# Mutating a minibinder against receptor-type tyrosine-protein phosphatase beta

The target was a fibronectin type-III domain of human receptor-type tyrosine-protein phosphatase beta.

Target sequence: PEPVKDLTLRNRSTEDLHVTWSGANGDVDQYEIQLLFNDMKVFPPFHLVNTATEYRFTSLTPGRQYKILVLTISGDVQQSAFIEGFTV

Starting binder: SRRLRALARVLETIARDPELKELKRRLREVARALKAATSESDKKRHQNTYIMLAQRFVDRLFEVSDLSEEEIKEGAEALAEMIQSQ

All structures and rankings were computed, so every statement about binding is a prediction rather than a measurement.

## Lys44Val

Lys44Val, in binder helix 3, ranked about level with the starting design, which remained the template. Lysine had packed against target Tyr55 and hydrogen-bonded to the Arg56 backbone. Valine kept no lasting contact, suggesting that those interactions had added little.

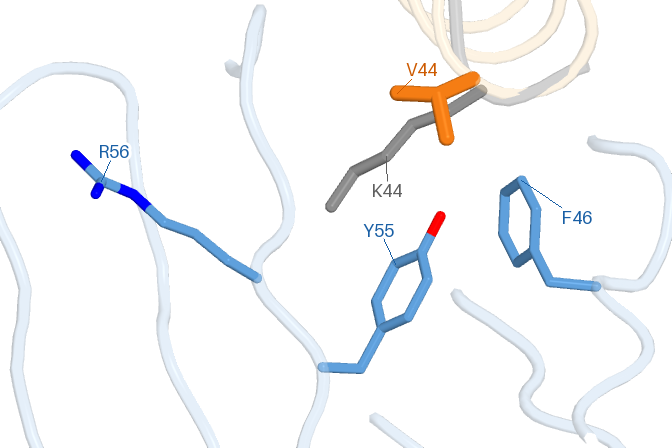
Lys44Val beside target Phe46, Tyr55 and Arg56, with the old side chain gray, the new one orange and target residues blue. The close-ups each come from a single predicted structure, whose polar contacts are dashed; the description keeps to bonds found in a majority of the models.

## Tyr50Val, Gln55Ser and Asp59Gln

This helix 3 candidate ranked far worse and was dropped. In the template, Tyr50 lay against target Phe43 and Pro44, Gln55 hydrogen-bonded to target Thr61, Arg64 and Tyr66, and Asp59 formed a salt bridge with that arginine. The candidate could not be placed reliably, leaving its contacts unknown.

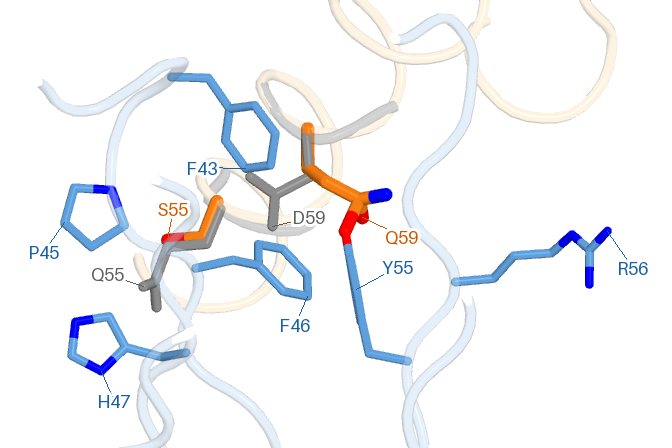
Gln55Ser and Asp59Gln, with the old binder overlaid on the new pose, near target Phe43, Phe46 and Tyr55.

## Lys44His, Met52Arg and Phe57Leu

Together, these helix 3 mutations ranked better and became the template. His44 kept lysine's contacts, position 52 still only grazed target Ser59, and binder position 57 still made no stable contact. Binder Asn48 and Ile51 gained packing on target Thr58 and Phe57, respectively. The helix may have settled more snugly, but no single mutation could be credited.

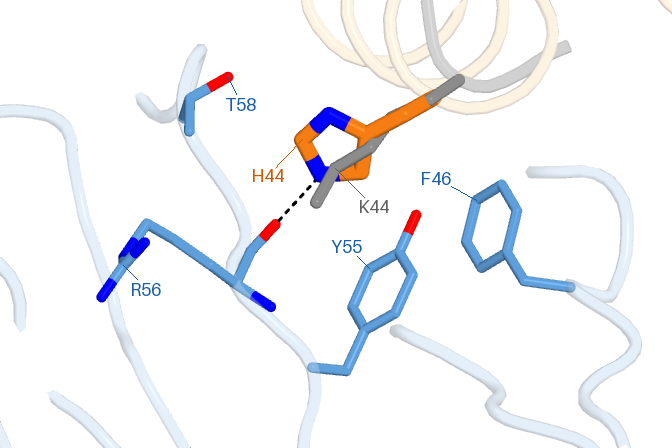
Lys44His near target Tyr55, Arg56 and Thr58.

## Gln47Met and Gln55Trp

Pairing Gln47Met with Gln55Trp ranked far worse, so neither was kept. Met47 lost glutamine's hydrogen bond to target Tyr55. Trp55 packed on target Phe37, Met40 and Val42 but gave up the bonds to Ser59, Thr61, Arg64 and Tyr66. Hydrophobic bulk probably could not replace that polar network, although the mutations were not separated.

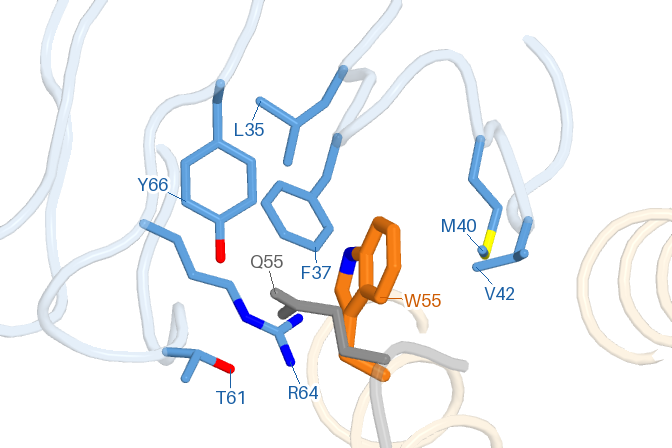
Gln55Trp among target Phe37, Met40, Val42, Arg64 and Tyr66.

## Val58Ile

The ranking hardly moved with Val58Ile in helix 3, and valine stayed. Isoleucine retained the packing on target Phe37 and Met40 and also reached Val42, without evident benefit.

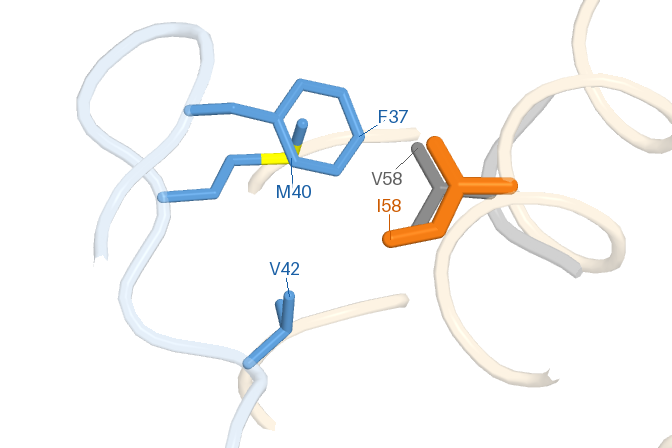
Val58Ile beside target Phe37, Met40 and Val42.

## His44Gln, Asn48Ser and Asp59Asn

This combination ranked worse than the template and was discarded. Gln44 lost histidine's contacts with target Tyr55 and Arg56, while the shorter Ser48 kept a hydrogen bond to target Thr58 but lost the packing and backbone bond there. Neutral Asn59 reduced the salt bridge with target Arg64 to a hydrogen bond. Any of these losses could have contributed.

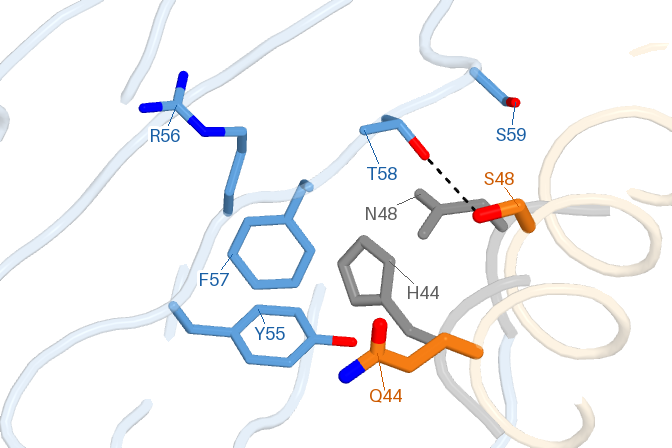
Asn48Ser and His44Gln near target Tyr55, Arg56 and Thr58.

## Gln47Tyr, Ile51Phe and Ala80Trp

With these three aromatics, the candidate ranked far worse and was set aside. Tyr47 packed on target Tyr55 instead of hydrogen-bonding to it. Phe51 still touched target Leu35 but left Phe43, Phe46 and Phe57 for Phe37, Val42, Leu60 and Tyr66. In helix 4, Trp80 spread beyond target Val42 to Phe37, Met40 and Lys41. The combined bulk may have shifted the binder's seating.

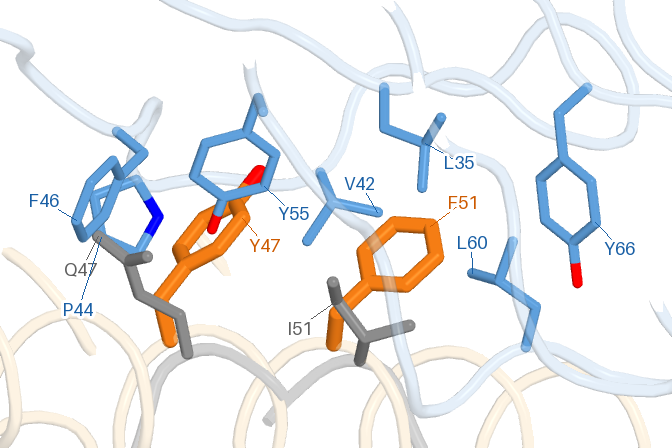
Ile51Phe and Gln47Tyr among target Leu35, Phe46, Tyr55 and Tyr66.

## His44Trp

His44Trp ranked about the same as the template and was not adopted. The larger ring preserved histidine's contacts and added packing on target Arg56 and Thr58. Losses elsewhere, including binder Leu34 against target Pro44, perhaps offset this.

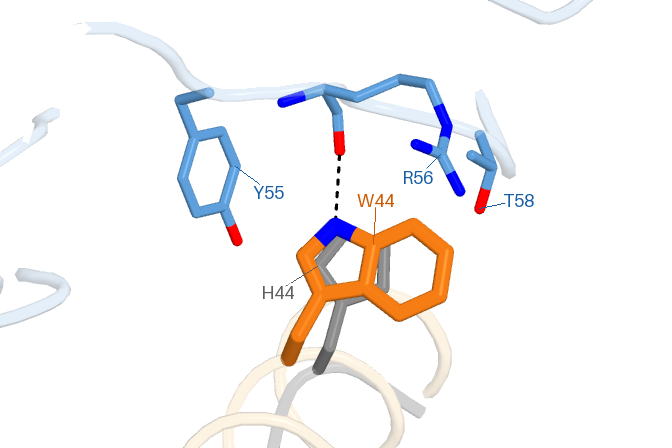
His44Trp beside target Tyr55, Arg56 and Thr58.

## His44Tyr, Asn48His and Ala76Tyr

No clear change in rank followed these mutations, so the template stood. Tyr44 traded target Tyr55 and Arg56 for a hydrogen bond to Thr58, and His48 added packing on target Phe57 and Ser59. In helix 4, where alanine had only brushed target Val42, Tyr76 reached target Met40 and the Lys41 backbone. Binder Ile51 and Ala54 lost aromatic contacts, possibly cancelling the gains.

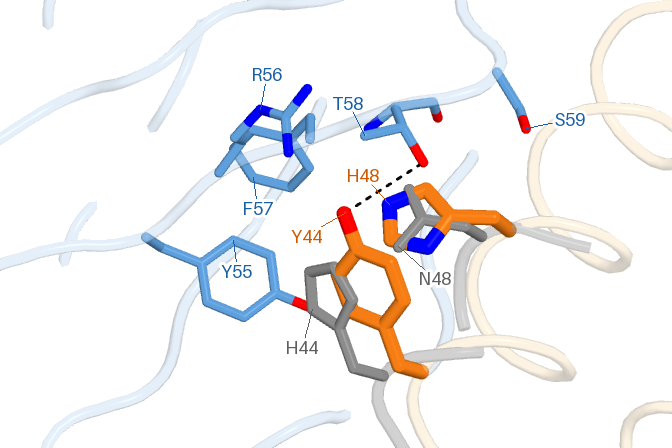
Asn48His and His44Tyr near target Tyr55, Phe57, Thr58 and Ser59.

## His44Arg and Gln47Met

The candidate carrying His44Arg and Gln47Met ranked better and replaced the template. Arg44 lost the bond to the target Arg56 backbone but packed on Phe46 and Tyr55 and formed a salt bridge with Glu54, on a target strand. Met47 stayed against target Phe46 and exchanged the Tyr55 hydrogen bond for packing on Pro44. The new charge pair was a plausible cause, though not isolated here.

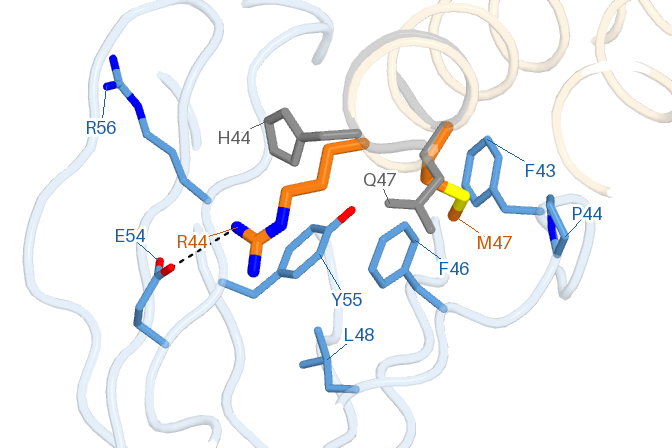
His44Arg and Gln47Met among target Pro44, Phe46, Glu54 and Tyr55.

## Leu20Ala, Lys24Val and Asn48Gln

These mutations ranked far worse and were not carried forward. Positions 20 and 24, in helix 2, had no persistent target contact before or after, and Gln48 still hydrogen-bonded to target Thr58. Bonds to target Ser59 disappeared, but the contacts did not clearly explain so large a drop. Poorer packing within the binder was one possibility.

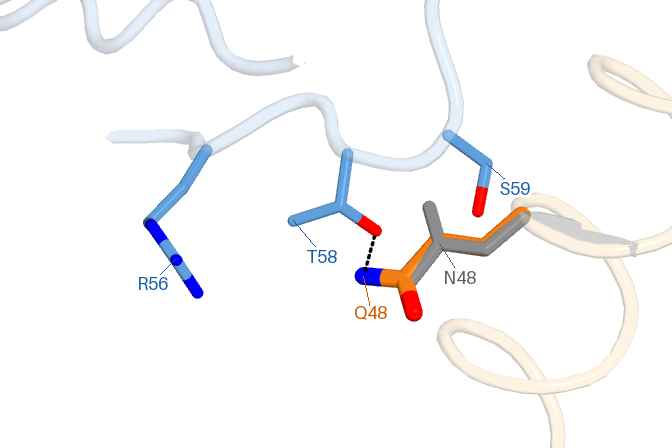
Asn48Gln beside target Arg56, Thr58 and Ser59.

## Arg44His

On its own, Arg44His ranked worse, and arginine stayed. Histidine still packed on target Phe46 and Tyr55 but, being shorter and mostly neutral, made no salt bridge with Glu54. This pointed to the bridge as arginine's advantage. The original lysine, though charged, had not formed it either.

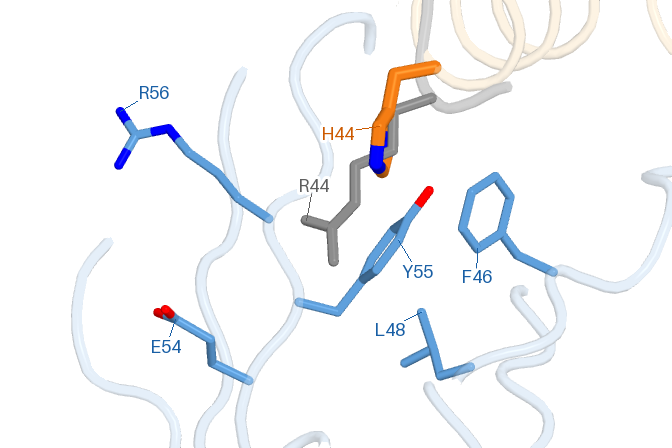
Arg44His near target Phe46, Glu54 and Tyr55.

## Arg44His and Glu74Gln

Combined with Glu74Gln, Arg44His again ranked worse, leaving the template unchanged. His44 touched only target Phe46, losing Tyr55 and Glu54. Position 74 in helix 4 held no target contact in either form, so the missing bridge was the likelier cause.

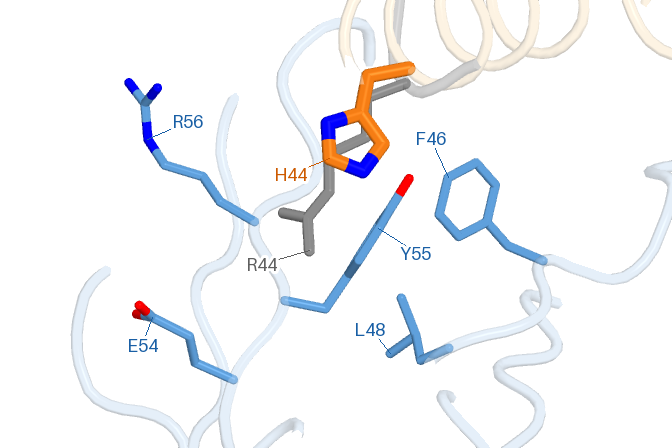
Arg44His with target Phe46, Leu48, Glu54 and Tyr55.

## Met47His

Met47His ranked slightly better and entered the template. Histidine kept methionine's packing on target Pro44 and Phe46, added Tyr55, and hydrogen-bonded to both Tyr55 and the Pro44 backbone. A compact polar ring seemed to suit a site offering both aromatic surfaces and hydrogen-bond partners.

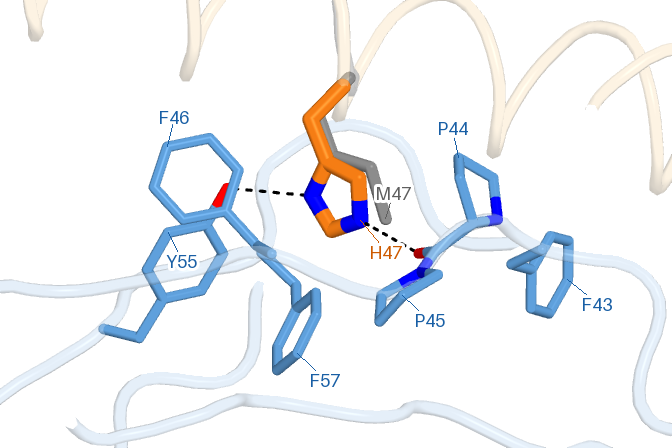
Met47His among target Pro44, Phe46 and Tyr55.

## Gln55Glu

Gln55Glu left the rank essentially unchanged, and glutamine was retained. The similarly shaped glutamate kept the aromatic packing and the bonds to target Thr61 and Tyr66. It lost the Ser59 backbone bond and turned the Arg64 hydrogen bond into a salt bridge, whose benefit may have been offset by the cost of burying a charge.

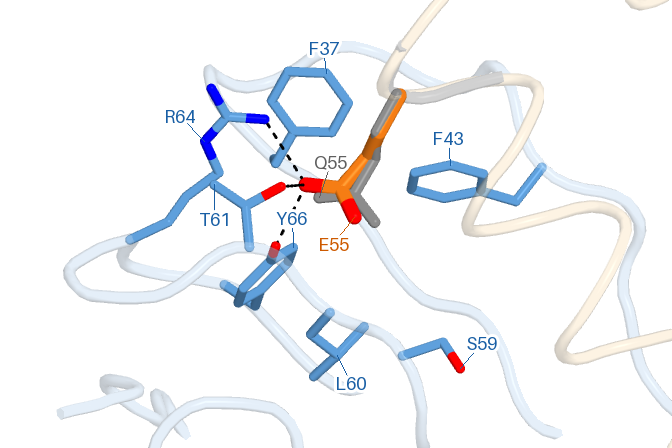
Gln55Glu beside target Thr61, Arg64 and Tyr66.

## The design with Lys44Arg, Gln47His, Met52Arg and Phe57Leu

The best design carried these four mutations and ranked far better than the start, with a confidently predicted interface.

Final binder: SRRLRALARVLETIARDPELKELKRRLREVARALKAATSESDKRRHHNTYIRLAQRLVDRLFEVSDLSEEEIKEGAEALAEMIQSQ

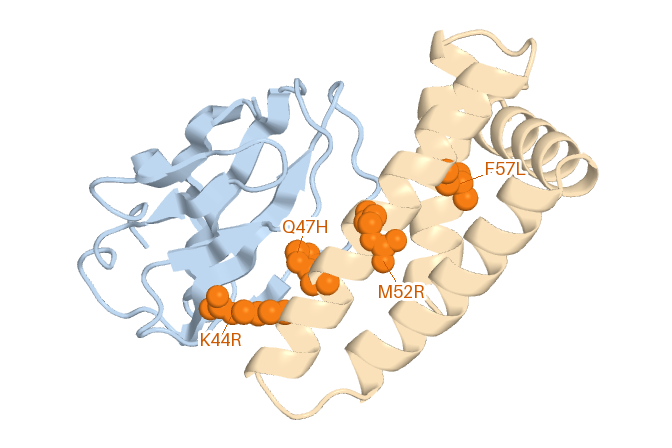
The final complex, with the target pale blue, the binder pale orange and side chains differing from the start as orange spheres.

The predictions favored an interface carried by binder helix 3. At one end, they preferred a long cationic Arg44 reaching target Glu54 and, by a small margin, a polar ring at 47 beside target Pro44 and Tyr55. At the other, glutamine or glutamate at 55 bonded to target Thr61, Arg64 and Tyr66.

The favored designs also kept binder Asn48 against target Thr58, binder Asp59 paired with target Arg64, and binder Tyr50 and Ile51 on the hydrophobic patch around target Phe43, although these positions were only mutated in groups. Valine or isoleucine served at binder position 58.

Extra bulk at 44 or 58 alone brought no predicted gain. The predictions disfavored losing the Glu54 salt bridge, as well as combinations that dismantled the polar network around binder position 55, crowded 47, 51 and 80 with large aromatics, or shortened helix 2 side chains alongside Asn48Gln.